Nanobody design against a bacterial sigma factor domain

A tryptophan, next in sequence to a tyrosine, marks the largely helical site considered here. The target is an RNA polymerase sigma factor 70 region 4 type 2 domain-containing protein from bacteria, and the binder is a nanobody, numbered sequentially rather than by an antibody scheme. All structures and effects on binding come from computational prediction, and none is measured.

Target sequence: MDETIYRELKGDLIRYATVLVGPSDAEDVLSTVIARMYKSRRTLSDLESPRPYLMKSVFNEAMDRRRQKRMLPLIDQAIEPADARPDVFDAVLGLPIQQRAAIYLSYWVGMTSDEAARHMGCGPATVRRYLHLAKRKLEGVLDA

Starting nanobody: EVQLVESGGGLVQAGGSLRLSCVASGITVSNSWLAWYRQPPGNERDWVATIFGGLTFYADSVKGRFTVSRDNAKNTLYLQMNSLEPEDTATYYCWDAFNRIWGQGTLVTVSS

Predicted structure:
Amino acid sequence: MDETIYRELKGDLIRYATVLVGPSDAEDVLSTVIARMYKSRRTLSDLESPRPYLMKSVFNEAMDRRRQKRMLPLIDQAIEPADARPDVFDAVLGLPIQQRAAIYLSYWVGMTSDEAARHMGCGPATVRRYLHLAKRKLEGVLDA
Amino acid sequence: EVQLVESGGGLVQAGGSLRLSCVASGITVSNSWLAWYRQPPGNERDWVATIFGGLTFYADSVKGRFTVSRDNAKNTLYLQMNSLEPEDTATYYCWDAFNRIWGQGTLVTVSS
């Protein structure tokens, strides 16, 4: 039962985690979220709404890691893309993490601003502002 | 294994239209972050358009002339190019941002 539920959700959760923390850390975020759920003696089949629960958990873990990263030294900035072309994914990772969440939840998941706001712990007007800023930044970076 | 194969390029007169295709295998286009890039002769690759979930973005140079879309049944990404100009001459590539995979490219030549 848990394996079936997880298999259905894993793709979406990894994609969300990748948007929030990048491809190198995305699987670790998801593993941490799942391990924490089982440490709390919960299983996926115990959840009334496993997708919203796990997505919120991914968001919270990503935010925790963002706060912790502010206290770590930068490790490596030496490698540039061979052709210096902006990577669509690198452009997304250049956004503040809350803007990344807002754009994913609104456009990929199809949440309303109210739903995304509840997910992110902010107001719907704040979500709309994040979306505006994110779209402008992405267009500017990709078109540069 | 992920593969992206572009097609539909060719020679077209200025003002004409062309539709490029990018057929994907190993991924599902509805579940992917996809983009079109182009490389003009002797220049670097430039971003053209992105489709990511329900969101599309376009470079200023192509806004209003190019449209990106998907056909999920054919697992194909499209770039509809209208009002073509000689400056649009380039090799066009599709790009899967999640897997960081390029296609082989398809050449578009716009004659004046």
């Amino acid at each position: 039962m848990d394996e079936t539920i997880y298999r259905e959700l894993k793709g979406d959760l990894i994609r969300y985690a990748t948007v929030l923390v990048g491809p190198s850390d995305a699987e670790d975020v998801l593993s941490t979220v799942i391990a924490r759920m089982y440490k709390s003696r919960r299983t996926l089949s115990d959840l009334e709404s496993p997708r919203p629960y796990l997505m919120k958990s991914v968001f919270n873990e990503a935010m925790d890691r963002r706060r912790q990263k502010r206290m770590l030294p930068l490790i490596d900035q030496a490698i540039e893309p061979a052709d210096a072309r902006p990577d669509v994914f690198d452009a997304v990772l250049g956004l503040p993490i809350q803007q990344r969440a807002a754009i994913y939840l609104s456009y990929w998941v199809g949440m309303t601003s109210d739903e995304a706001a509840r997910h992110m712990g902010c107001g719907p007007a704040t979500v709309r502002r994040y979306l505006h800023l994110a779209k402008r930044k992405l267009e500017g970076v990709l078109d540069a | 294994e992920v593969q992206l194969v572009e097609s539909g390029g060719g020679l077209v007169q200025a003002g004409g239209s062309l539709r490029l295709s990018c057929v994907a295998s190993g991924i599902t286009v509805s579940n992917s972050w996809l983009a079109w890039y182009r490389q003009p002769p002797g220049n670097e690759r430039d971003w053209v358009a992105t489709i990511f979930g329900g969101l599309t973005f376009y470079a200023d140079s192509v806004k209003g002339r190019f449209t990106v879309s998907r056909d999920n049944a054919k697992n194909t990404l499209y770039l509809q190019m209208n009002s073509l100009e000689p400056e649009d001459t380039a090799t066009y590539y599709c790009w899967d941002a999640f897997n960081r995979i390029w296609g082989q490219g398809t050449l578009v030549t716009v004659s004046s």

Each round makes one edit to the parent sequence, the best nanobody up to that point.

1. The first edit puts valine in place of Phe98, a CDR3 residue that rests against target Arg15. The variant is inferior by the score and is set aside. Valine has no reliably modelled placement, and is probably too short to replace a ring lying against arginine.

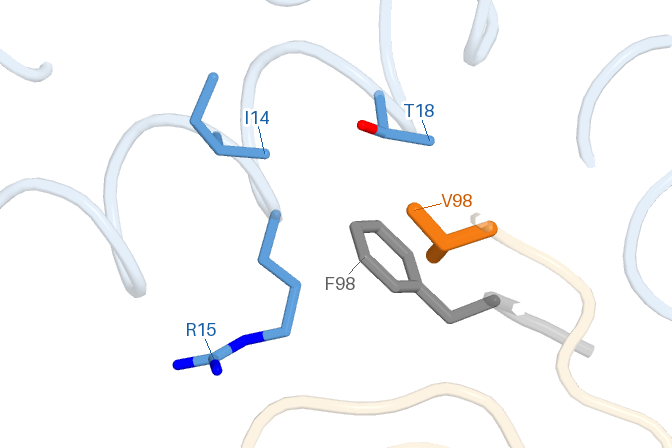
Valine in place of Phe98 near target Ile14, Arg15 and Thr18, with the old side chain gray, the new one orange and target residues blue. The close-ups each come from a single predicted structure, whose polar contacts are dashed; the text goes by what most predictions agree on, which may be fewer bonds.

2. Leu55 in CDR2 contacts target Ile103, Tyr107 and Lys135, and is exchanged for arginine. Predicted binding is essentially unchanged, so the parent sequence stands. Arginine keeps only Tyr107, and binder Lys63 loses its salt bridge to target Glu139. New contacts elsewhere, such as binder Phe98 with target Val19, may compensate.

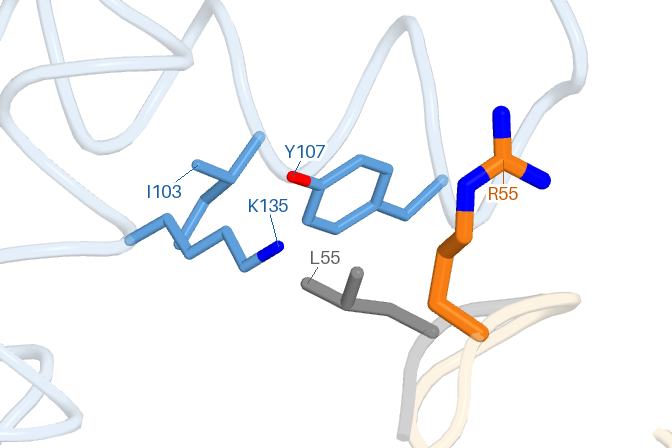
Arginine in place of Leu55, with target Ile103, Tyr107 and Lys135.

3. Methionine is tried in place of Phe52, whose CDR2 ring meets target Ile103, Tyr104 and Trp108. The result is a large predicted gain, and this becomes the parent sequence. Met52 touches target Val88, Ile103 and Leu138, while binder Trp33 also reaches Ile103. A flexible chain may fit this hydrophobic surface better than a rigid ring, leaving room for the tryptophan.

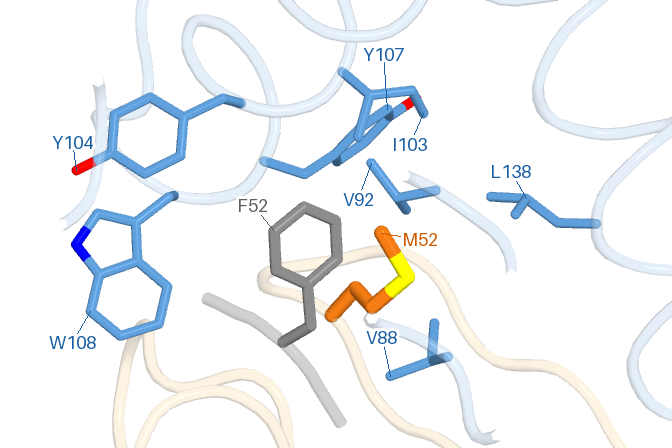
Methionine in place of Phe52, with target residues including Val88, Ile103, Tyr104, Trp108 and Leu138.

4. Thr50 in CDR2, which sits against target Val88, is replaced with methionine. This design is expected to be a much weaker binder and is dropped. Met50 retains Val88 and extends to target Leu142, which binder Phe57 no longer touches. The longer chain may crowd its neighbours in a space sized for threonine.

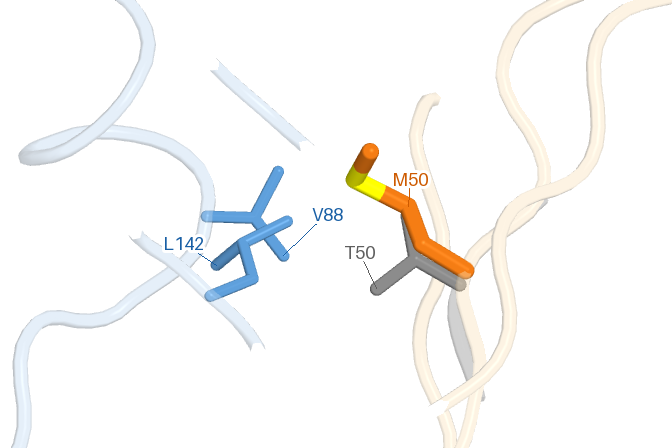
Methionine in place of Thr50, with target Val88 and Leu142.

5. Leucine goes in place of Phe57, a CDR2 residue lying along target Leu138, Glu139 and Leu142. The design is superior by the score, and the edit is carried forward. Leu57 meets target Lys135, Leu138 and Glu139, and the binder's Tyr37 gains a hydrogen bond to the backbone of target Val88. Removing the ring plausibly lets the nanobody settle more comfortably against this helix.

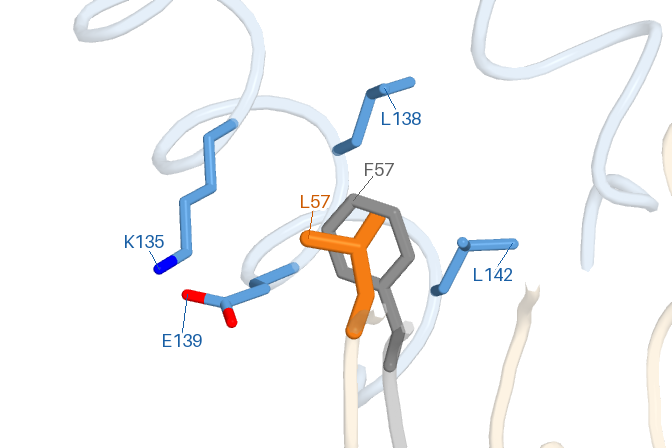
Leucine in place of Phe57, with target Lys135, Leu138, Glu139 and Leu142.

6. Binder Leu55, now touching target Tyr107 and Lys135, is changed to isoleucine. A predicted loss follows, and leucine stays. Isoleucine contacts only Tyr107, and binder Trp33 parts from target Val19. These differences need not be the cause; branching next to the backbone may simply suit this loop poorly.

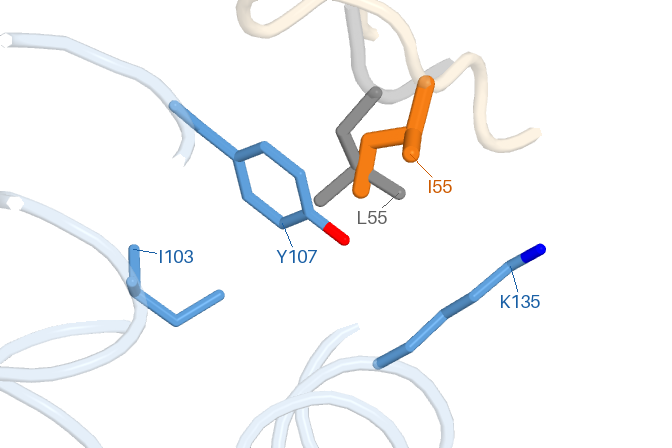
Isoleucine in place of Leu55, with target Ile103, Tyr107 and Lys135.

7. The next edit is glutamate in place of Gly54, a CDR2 residue that only grazes target Tyr107. The score hardly moves, and the edit is not kept. Glutamate is just as marginal a contact, apparently finding no partner for its charge. Binder Trp33 again loses target Val19, which suggests that this contact is dispensable.

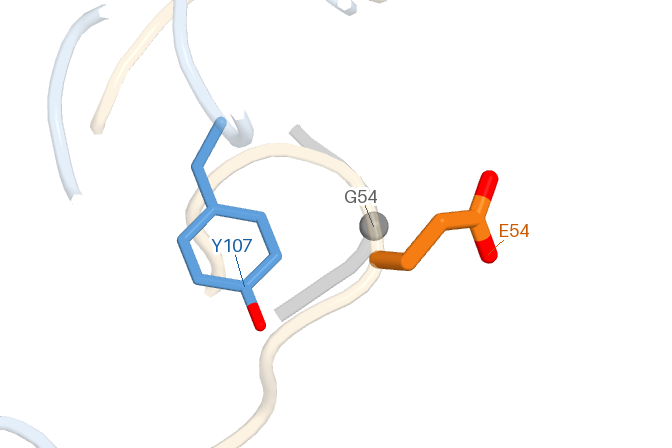
Glutamate in place of Gly54, with target Tyr107.

8. Trp95 in CDR3 leans on target Asp87, and methionine is substituted for it. The variant is expected to be a stronger binder and becomes the parent sequence. Met95 touches the same aspartate, with no change elsewhere, so the contacts do not explain the gain. A slimmer side chain may be easier to accommodate beside this target loop.

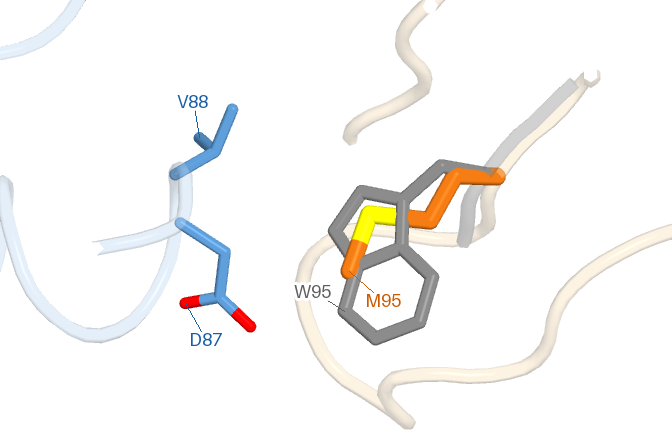
Methionine in place of Trp95, with target Asp87 and Val88.

9. Glutamine is tested in place of binder Gly54, still at the fringe of target Tyr107. The two designs are about level by the score, and glycine is retained. Like glutamate, glutamine only brushes the tyrosine, so a side chain here appears to contribute little, whether charged or neutral.

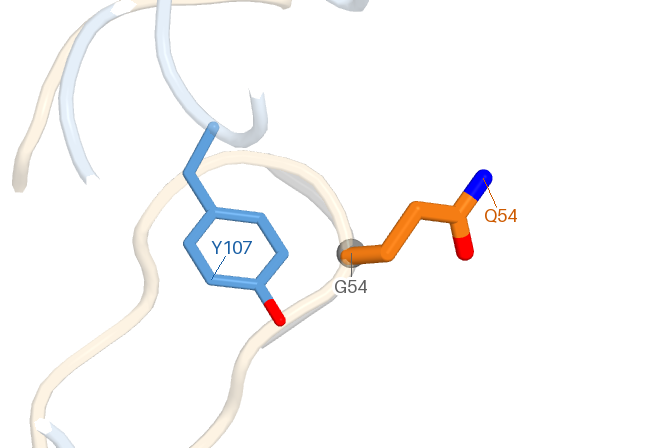
Glutamine in place of Gly54, with target Tyr107.

10. Ala97 in CDR3, whose methyl group meets target Val88, is replaced with serine. The edit brings a predicted loss and is discarded. Serine still touches Val88, but binder Arg100 loses contact with target Phe89. A hydroxyl is probably costly to bury against this nonpolar patch.

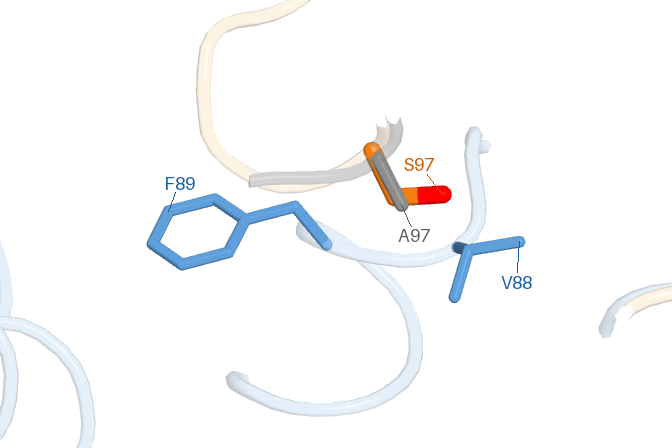
Serine in place of Ala97, with target Val88 and Phe89.

11. Isoleucine is put in place of Trp33, a CDR1 residue that spans target Val19, Val92, Ile103, Tyr104 and Trp108 and hydrogen-bonds to the backbone of Tyr107. By the score the variant is inferior, so tryptophan remains. Ile33 reaches only target Val88 and Trp108, and binder Gly53 loses its backbone hydrogen bond with Tyr107. The likely reason is that isoleucine offers neither the breadth of the indole ring nor its hydrogen-bond donor.

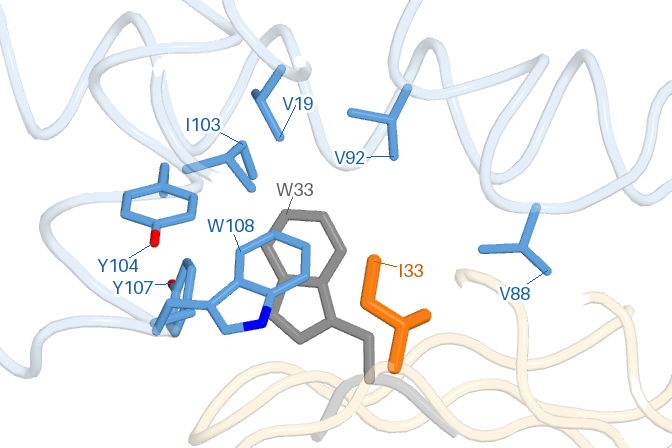
Isoleucine in place of Trp33, with target residues including Val88, Val92, Ile103, Tyr104, Tyr107 and Trp108.

12. Binder Phe98, by now in contact with target Arg15, Thr18, Val19, Phe89 and Trp108, is exchanged for lysine. The predicted loss is large, and the parent sequence is unchanged. Lysine makes no lasting contact, and binder Trp33 loses its hold on target Ile103, Tyr104 and Tyr107. A positive charge is presumably unwelcome in a mostly nonpolar pocket bordered by arginine.

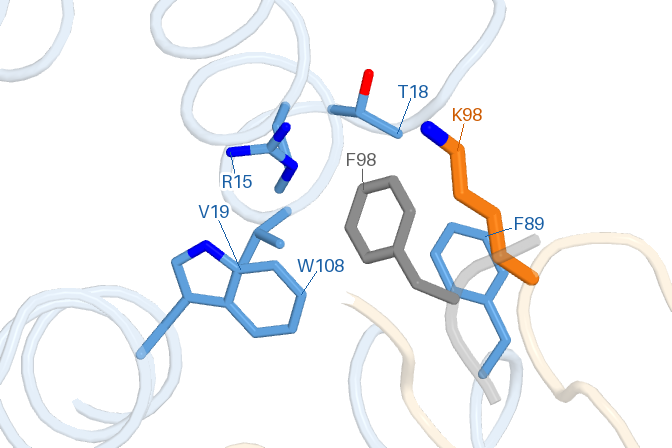
Lysine in place of Phe98, with target Arg15, Thr18, Val19, Phe89 and Trp108.

13. Serine is introduced in place of Asn31, a CDR1 residue that just skims target Trp108. Binding is expected to be much the same, and asparagine stays. Serine is equally peripheral, consistent with a position that carries little of the interface.

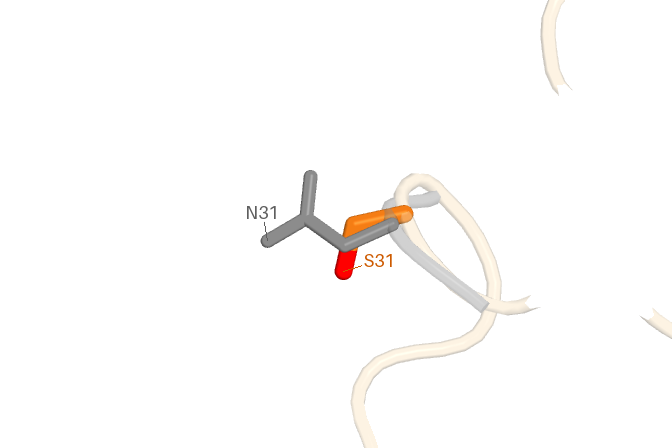
Serine in place of Asn31, with no target residue near enough to be drawn.

14. Binder Leu57, which lies against target Leu138 and Glu139, is changed to threonine. There is no appreciable predicted difference, so leucine is kept. Threonine touches target Lys135 and Glu139, and binder Trp47 gains contact with Glu139. The earlier gain here may therefore owe more to removing phenylalanine than to leucine itself.

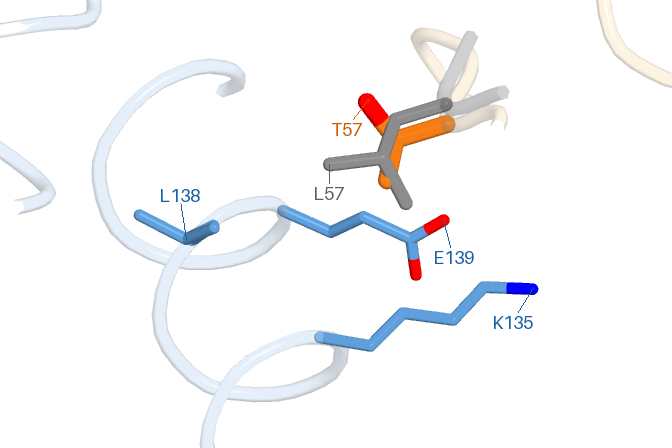
Threonine in place of Leu57, with target Lys135, Leu138 and Glu139.

15. Alanine is tried in place of binder Leu55, the neighbour of target Tyr107 and Lys135. The variant scores about as well as the parent sequence and is not adopted. Alanine keeps Tyr107, and the backbone of binder Thr56 gains a hydrogen bond to Lys135, while binder Trp33 loses its bond to Tyr107. Since both arginine and alanine are tolerated, shape rather than size seems to explain the loss with isoleucine.

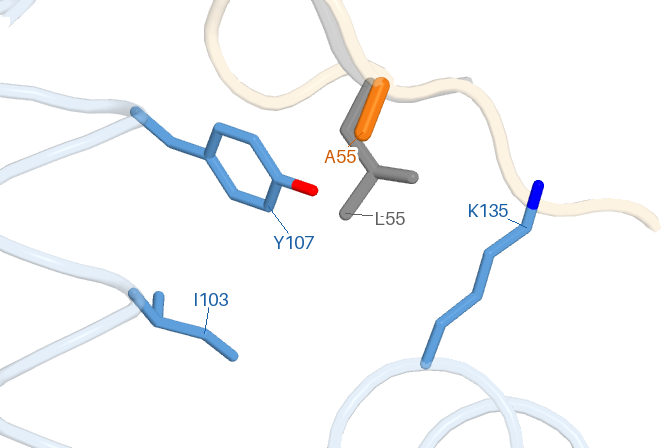
Alanine in place of Leu55, with target Ile103, Tyr107 and Lys135.

16. Tyrosine goes in place of binder Phe98, amid target Arg15, Thr18, Val19, Phe89 and Trp108. The outcome is neutral by the score, and phenylalanine remains. Tyrosine preserves all these contacts except Val19 and adds a hydrogen bond to Thr18. Set beside valine and lysine, this suggests that the aromatic ring is what matters.

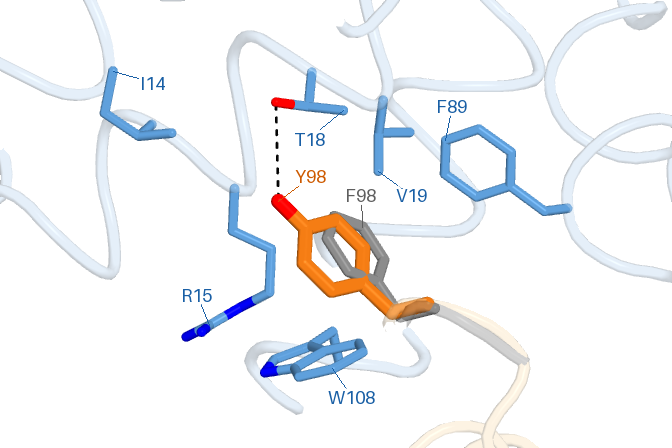
Tyrosine in place of Phe98, with target Ile14, Arg15, Thr18, Val19, Phe89 and Trp108.

The best design overall carries methionine in place of Phe52, leucine in place of Phe57 and methionine in place of Trp95. It is far superior to the starting nanobody by the score, and its interface is predicted with confidence.

Final nanobody: EVQLVESGGGLVQAGGSLRLSCVASGITVSNSWLAWYRQPPGNERDWVATIMGGLTLYADSVKGRFTVSRDNAKNTLYLQMNSLEPEDTATYYCMDAFNRIWGQGTLVTVSS

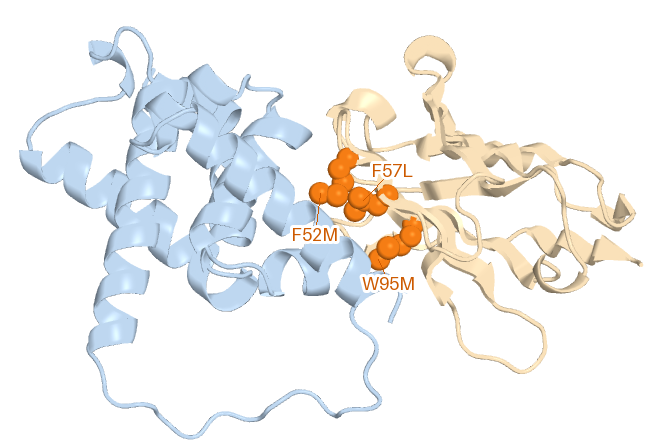
The whole final complex, with the target pale blue, the nanobody pale orange and the side chains that differ from the start as orange spheres.

For this target, the predictions favor two aromatic anchors on the binder: tryptophan at 33, against target Val92, Ile103, Tyr104 and Trp108, and phenylalanine or tyrosine at 98, between target Arg15, Phe89 and Trp108. Around them, they favor less bulk, with methionine at binder positions 52 and 95, leucine or threonine at 57, and the small Thr50 and Ala97 against target Val88. Binder positions 31 and 54 accept the polar replacements tried, and 55 accepts leucine, alanine or arginine. The modelled interface also includes salt bridges, untested by edits, from binder Glu44 and Asp46 to target Arg85, from Lys63 to target Glu139, and from Arg100 to target Asp87 and Asp90. The predictions argue against removing either anchor ring, especially for a positive charge at 98, and against a long side chain at 50, a hydroxyl at 97 or isoleucine at 55.